A tyrosine, set between an alanine and a glycine in a surface loop, is the most distinctive residue of the site examined here. The target is a bacterial GrpB family protein, and the binder is a helical miniprotein of 88 residues. All structures are modelled, and every effect on binding is a prediction, not a measurement.

Target: MVEVVSYDAEWPAAFAREVARIAPAFGEGLVAIHHIGSTSVPGLAAKPILDMLPEVTDIAVADAAAERLEVLGYEGLGAYGIPGRRYFRRTVAGRRTHHMHAFATGSDGLKRHLALRDYLRAHPDEAAAYGALKLRLASEVPDMEAFMDGKDAFVTALEARALAWLG

Starting binder: MSFEELAERVLEKHGERLEALKEGPLRGKAEAFEAAIKAGDFERAAELVEEILERLKEEGNHEIYLAVKRDLRKLVKSKEAAKRILEA

In silico complex, binder last:
């Protein structure tokens, strides 16, 4: 069963607290940690998992941080299918709580994640439509595969609009 | 074009995805998928795609699940056209 909840106004504060925990692990090669994904968009219903994007000067900075991030509860999974990414995940008491997607400055992944976030923040009607779709799918479909399939076309078109919007 | 040349061109098109999948817990399955395609064993390649997708589904990472589904399922389904060309 897929859990989707209404936007939680505490998500920005939770993100800020987690940034304070993890930023030291990256050292001087960290440019910024961006709040991304649906929890970064006010009013957007989301799975209650905080997506974070550490922007680094070189992707090797994320590789060097991996052991320190593990001490903080993050399992490192490498690129895990997305070129140029380092993916980390945190689970607390059997629940996934955080996803971390590290990218280097100038990478396609960084541009795409920020474009989608910034677009949805600027277009509350589209964010609301996306949230409504996710809530409907979460209540109607039996599993995560059906949930992902049901939102695929919407997300694909949304991302294309976001990229065209930012130029 | 020989089957081997066709397989190489198709795998090259999706090479970045496959190399990225080799980073992390799906390395063995990604390597096996690549080997199956090169050997013309498209039934085994199809089994491996579904195993990879099941693991990605369990992770719940929407972006990579859909990208792999689009990229690798199409590659496997193209085998029938390539196979018929090579058999003629």
């Amino acid at each position: 069963m897929v859990e989707v909840v209404s936007y939680d106004a505490e998500w920005p504060a939770a993100f800020a607290r987690e940034v304070a925990r993890i930023a030291p692990a990256f050292g001087e090669g960290l440019v910024a940690i961006h709040h991304i994904g649906s929890t970064s968009v006010p009013g957007l219903a989301a799975k209650p998992i905080l997506d974070m994007l550490p922007e680094v000067t070189d992707i090797a900075v994320a590789d060097a941080a991996a052991e320190r991030l593990e001490v903080l509860g993050y399992e490192g999974l490498g690129a895990y299918g997305i070129p140029g990414r380092r993916y980390f995940r945190r689970t607390v008491a059997g629940r996934r709580t955080h996803h971390m997607h590290a990218f280097a400055t100038g990478s396609d992944g960084l541009k795409r994640h920020l474009a989608l976030r910034d677009y949805l923040r600027a277009h509350p009607d589209e964010a609301a439509a996306y949230g409504a779709l996710k809530l409907r799918l979460a209540s109607e479909v039996p599993d995560m595969e059906a949930f992902m399939d049901g939102k695929d076309a919407f997300v694909t078109a949304l991302e294309a609009r976001a990229l065209a919007w930012l130029g | 074009m020989s089957f081997e040349e066709l397989a190489e061109r198709v795998l090259e098109k999706h090479g970045e995805r496959l190399e990225a999948l080799k980073e992390g817990p799906l390395r063995g399955k990604a390597e096996a998928f690549e080997a199956a395609i090169k050997a013309g064993d498209f039934e085994r390649a199809a089994e491996l795609v579904e195993e990879i997708l099941e693991r990605l589904k369990e992770e719940g990472n929407h972006e990579i699940y859909l990208a792999v589904k689009r990229d690798l399922r199409k590659l496997v389904k193209s085998k029938e056209a390539a196979k018929r060309i090579l058999e003629a």

Each variant is made from the incumbent, the best design so far, and compared with it. Initially this is the starting binder, which cannot be placed on the target with confidence.

The substitution E59L, in the binder's third helix, is predicted to be unfavorable to binding. It trades a carboxylate for a hydrocarbon side chain, but neither form has a reliable position on the target, so contacts cannot explain the loss.

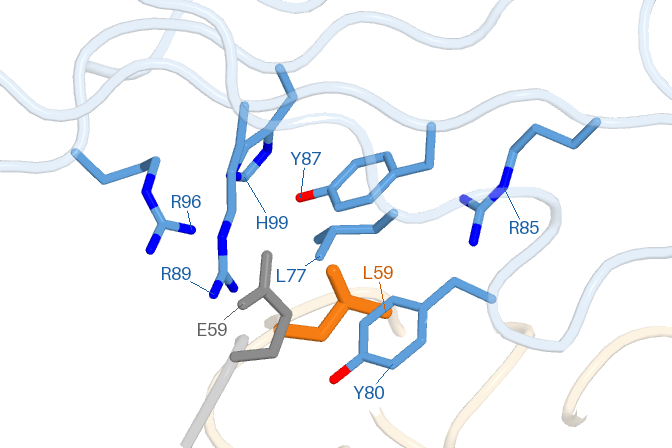
E59L near target Tyr80, Tyr87, Arg89 and Arg96, with the old side chain gray, the new one orange and target residues blue. In every panel, a dashed line is a polar contact in that particular model; the description keeps to bonds found in a majority of the models.

Following E16L in the first helix and E59R in the third, the binder is expected to bind more weakly. The pair removes two negative charges and adds a positive one. Placement stays uncertain, and neither substitution can be blamed alone.

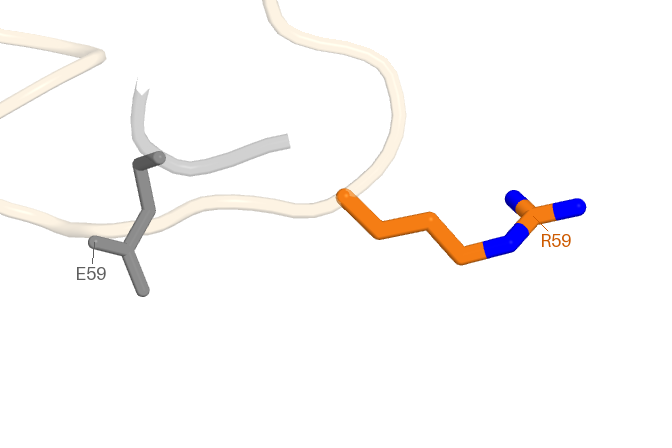
E59R, with the old binder laid onto the new pose and no target residue close enough to draw.

The variant carrying E23K and L56Q is predicted to bind less tightly than the incumbent. A charge is reversed in the first helix and a hydrophobic residue becomes polar in the third, without any dependable interface emerging.

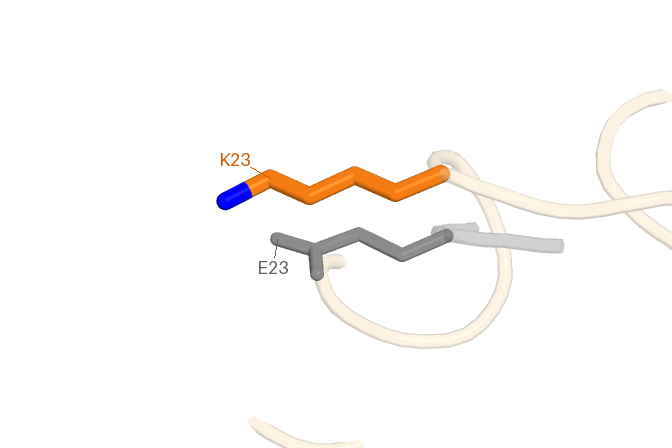
E23K, with the old binder overlaid on the new pose and no target residue within drawing range.

With E16Y, the computed hold on the target is looser. An aromatic ring offers more packing surface than glutamate, yet the binder remains unsettled and the cause of the decline is unclear.

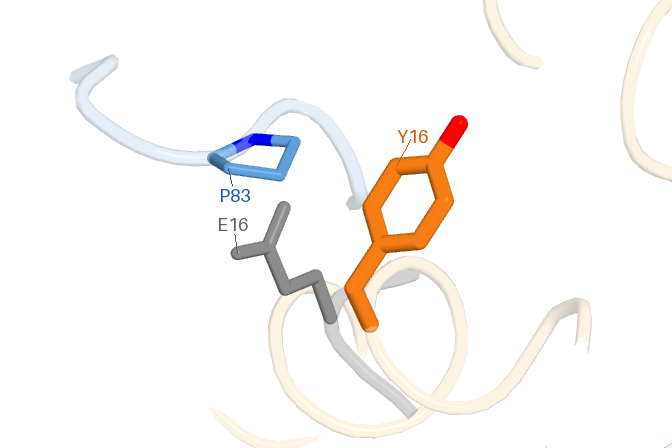
E16Y beside target Pro83.

R70F, in the fourth helix, also appears unfavorable to predicted binding. A flexible cation gives way to a rigid nonpolar ring, again with no trustworthy contacts to interpret.

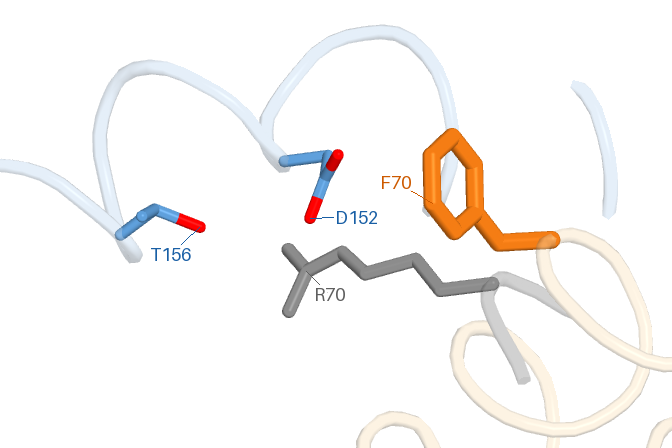
R70F near target Asp152 and Thr156.

Following K69R, in the same helix, the binder is expected to bind about as strongly as before. The charge is conserved, and the model now shows Arg69 in a salt bridge with target Asp149. That pairing brings no clear advantage, so the incumbent keeps its lysine.

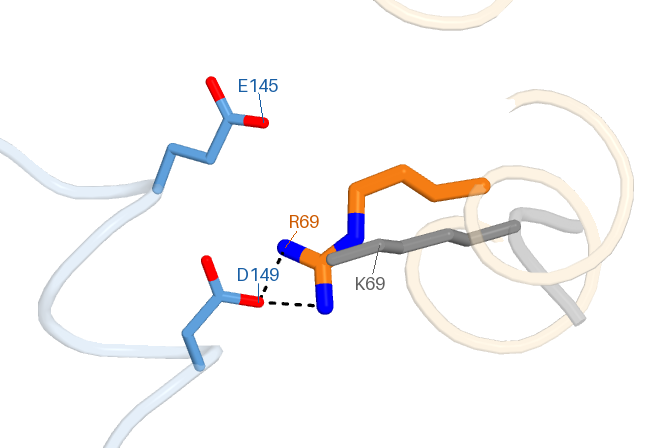
K69R near target Glu145 and Asp149.

The variant combining R17I and Y65F is predicted to bind less tightly. It gives up a charge in the first helix and a hydroxyl in the fourth. With no reliable binding mode, their effects cannot be separated.

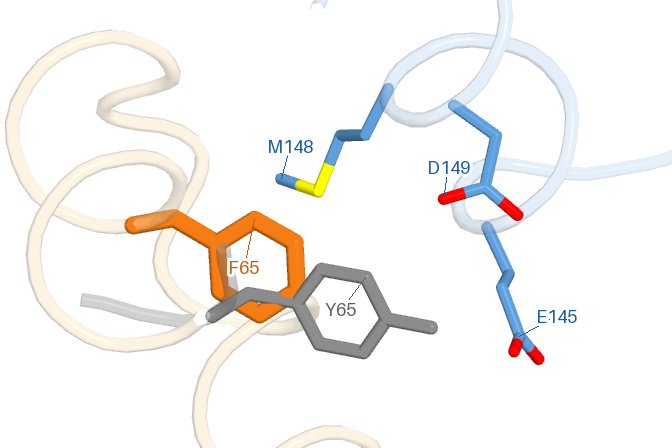
Y65F near target Glu145, Met148 and Asp149.

H62F leaves the modelled hold looser. This fourth-helix position keeps a ring but loses its capacity to hydrogen bond, although the uncertain placement prevents tying the result to a particular contact. The starting binder remains the incumbent.

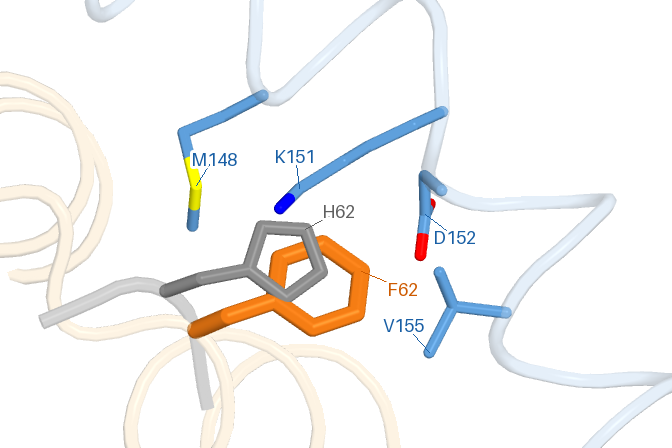
H62F among target Met148, Lys151, Asp152 and Val155.

E23T, in the first helix, is predicted to favor binding. Where the glutamate form had no settled position, Thr23 hydrogen bonds to the backbone of target Ala79. A short hydroxyl-bearing side chain plausibly suits a close approach to this loop better than a long charged one. This variant becomes the incumbent.

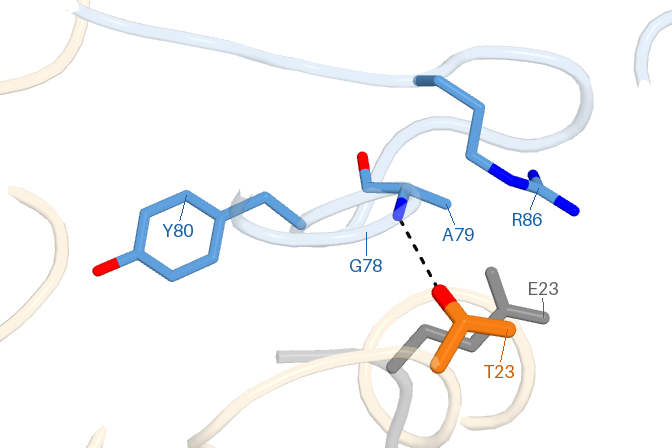
E23T beside target Gly78, Ala79 and Tyr80.

Following E59I and L66F, the binder is expected to bind more weakly. In the incumbent, Glu59 lies against target Tyr80, Tyr87 and Arg89, hydrogen bonds to Tyr87, and forms salt bridges with Arg89 and Arg96. Binder Leu66 only grazes target Met148 and Asp149. The variant no longer docks convincingly; either lost polar interactions at 59 or added bulk at 66 could be responsible.

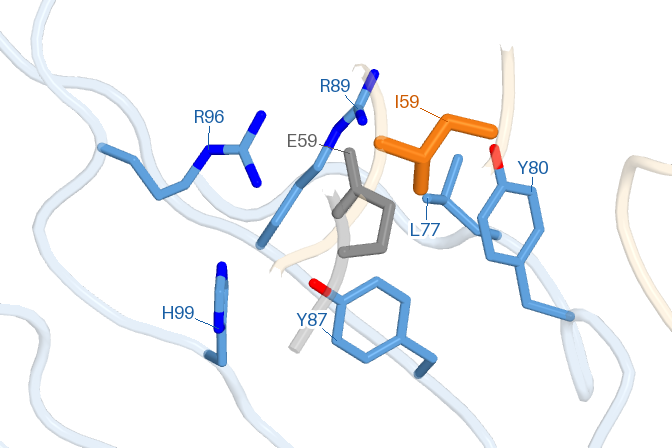
E59I, laid onto the earlier pose, near target Tyr80, Tyr87, Arg89 and Arg96.

The N61A variant is predicted to bind far less tightly than the incumbent. Asn61 sits in the loop between the binder's third and fourth helices and has no persistent target contact, yet with alanine the docking becomes unreliable. Contacts do not explain this. Asparagine often stabilizes turns and caps helices, so its role may be structural.

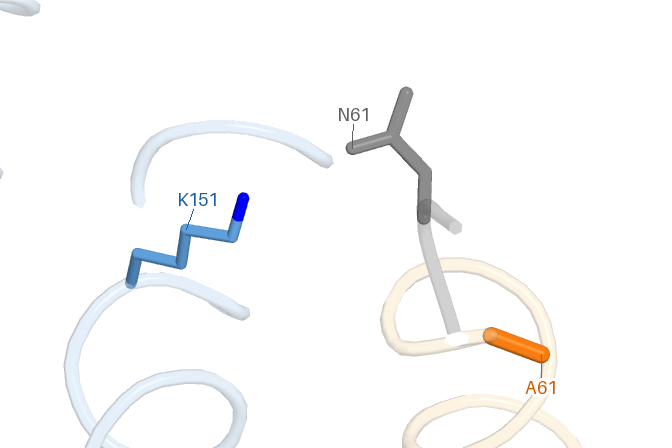
N61A, laid onto the earlier pose, near target Lys151.

With E59A, the computed hold is neither clearly tighter nor looser. Ala59 still lies against target Tyr80 and Tyr87 and hydrogen bonds to Tyr87 through its backbone, but the salt bridges to Arg89 and Arg96 are gone. They therefore seem dispensable when the replacement is small. The incumbent retains Glu59.

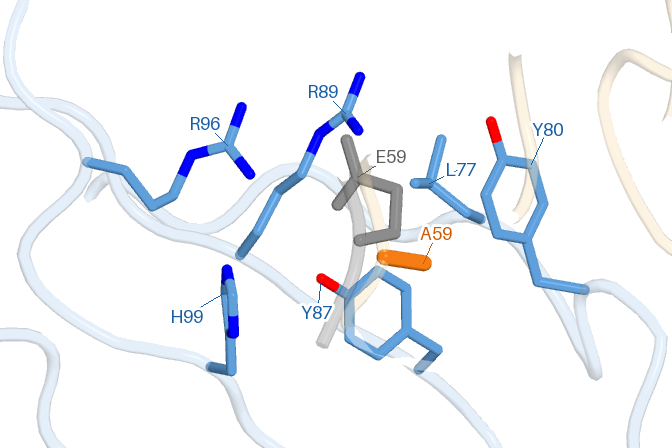
E59A facing target Tyr80, Tyr87, Arg89 and Arg96.

Together, L56V in the third helix and I64T in the fourth are predicted to be strongly favorable. Val56 rests on target Tyr80, as leucine did. Ile64 had no lasting contact, whereas Thr64 packs against Tyr80 and hydrogen bonds to its backbone and to target Arg85. Binder Glu63 also gains contact with target Ile82 and a hydrogen bond to His113.

In exchange, binder Leu21 leaves Tyr80, Lys69 loses its salt bridge to target Glu145, and binder Glu54 comes near the like charge of Glu145. Threonine's blend of methyl and hydroxyl is an attractive explanation for the gain, but neither substitution is tested alone. Both pass into the new incumbent.

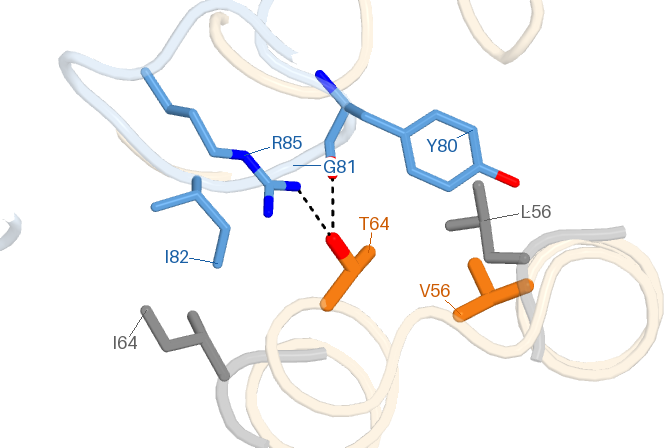
I64T and L56V near target Tyr80, Gly81, Ile82 and Arg85, with the old binder laid onto the new pose.

Following E59V and Y65K, the binder is expected to bind much more weakly. Tyr65 had lain along a target helix, touching Glu145, Met148 and Asp149 and hydrogen bonding to the acidic residues. Neither Lys65 nor Val59 keeps a regular contact. The binder shifts, Glu63 loses target Ile82 and His113, and Lys57 loses its salt bridge to target Glu145. Since alanine is tolerated at 59, suspicion falls on the missing ring at 65, though branched valine may also fit poorly.

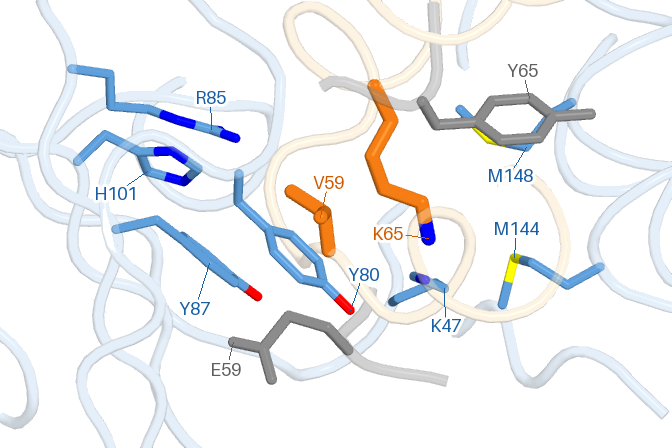
E59V and Y65K, with the old binder laid onto the new pose, near target Tyr80, Tyr87, Met144 and Met148.

The G24V variant is predicted to bind far less tightly. Gly24, in the loop after the binder's first helix, brushes target Leu77 and Gly78; valine brushes Leu77 and Tyr80. The larger changes are next door. Binder Thr23 moves its hydrogen bond from the backbone of target Ala79 to that of Leu77, Pro25 lifts off Leu77, and Ala20 loses its backbone hydrogen bond with Tyr80. Glycine probably permits a loop shape that valine cannot adopt.

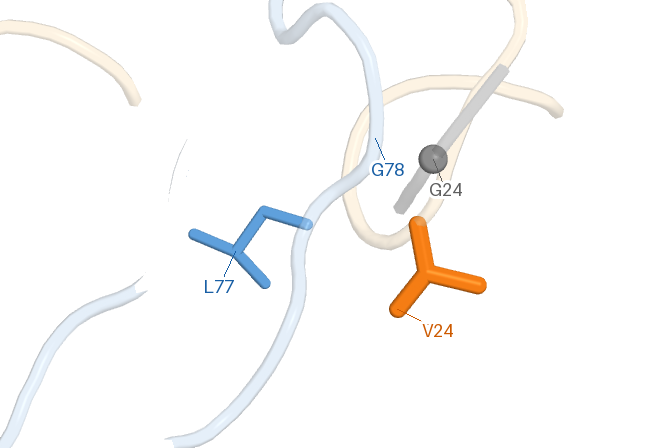
G24V beside target Leu77 and Gly78.

K57V, in the third helix, makes the modelled hold tighter. Lys57 lay against target Glu145 and Met148, forming a salt bridge with the former; Val57 contacts Met144 and Glu145. Binder His62 gains a hydrogen bond to target Asp152, and binder Glu54 is no longer close to Glu145, although Ala20 loses its backbone bond with Tyr80. Compact packing against methionine, with these adjustments, seems to outweigh the ion pair. This variant becomes the incumbent.

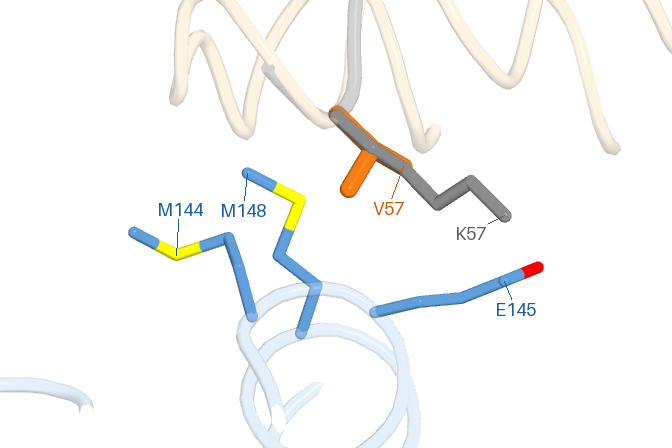
K57V near target Met144, Glu145 and Met148.

E59Y is predicted to be unfavorable to binding. Tyr59 packs against target Leu77, Tyr80 and Arg89 and makes a backbone hydrogen bond to Arg96, but gives up glutamate's salt bridges and its bond to Tyr87. Binder Asn61 now engages Tyr87, while Arg55 loses its backbone bond to Tyr80 and His62 loses target Asp152 and Val155. The bulky ring may be accommodated only by disturbing its neighbors.

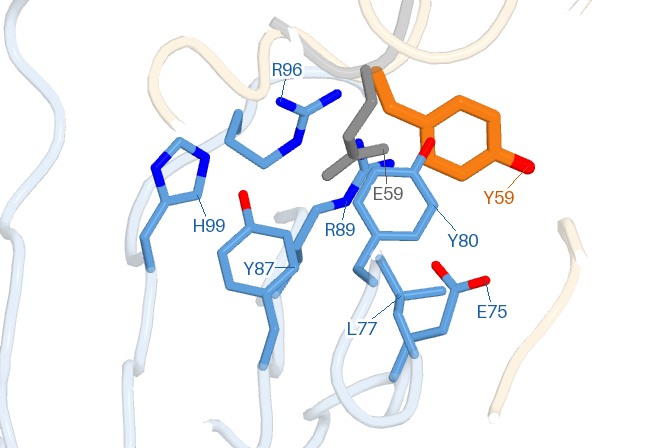
E59Y among target Leu77, Tyr80, Tyr87, Arg89 and Arg96.

The best design overall carries E23T, L56V, K57V and I64T. It is predicted to bind far better than the starting binder, and its interface is modelled with confidence.

Final binder: MSFEELAERVLEKHGERLEALKTGPLRGKAEAFEAAIKAGDFERAAELVEEILERVVEEGNHETYLAVKRDLRKLVKSKEAAKRILEA

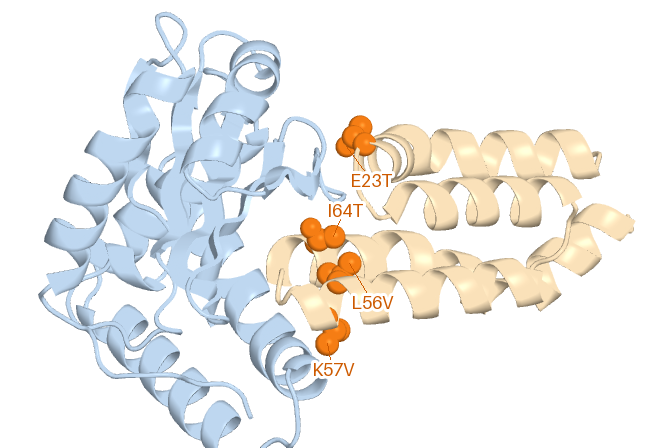
The final complex, with the target pale blue, the binder pale orange and side chains that differ from the start as orange spheres.

For this target, the predictions favor a binder that surrounds Tyr80 and hydrogen bonds to the backbone of its loop. Binder Pro25, Leu26, Val56, Asn61 and Thr64 supply the packing, while Arg17, Ala20 and Thr23 bond to the backbone at target Gly81 and Ala79. Short hydroxyl side chains suit binder positions 23 and 64, with the evidence for 64 shared with Val56. Facing target Tyr87, Arg89 and Arg96, position 59 accepts glutamate or alanine, whereas every variant with a larger hydrophobic residue or arginine there fares worse.

Along the target's helical surface from Met144 to Val155, the models favor compact valine at binder position 57 and retain rings that can both pack and hydrogen bond, His62 and Tyr65. Binder Lys69 and Arg73 meet the acidic residues there, and Glu63 pairs with target Arg85 and His113. The predictions argue against adding hydrophobic bulk indiscriminately, and especially against replacing the binder's loop residues Gly24 and Asn61, which appear to matter more than their direct contacts suggest.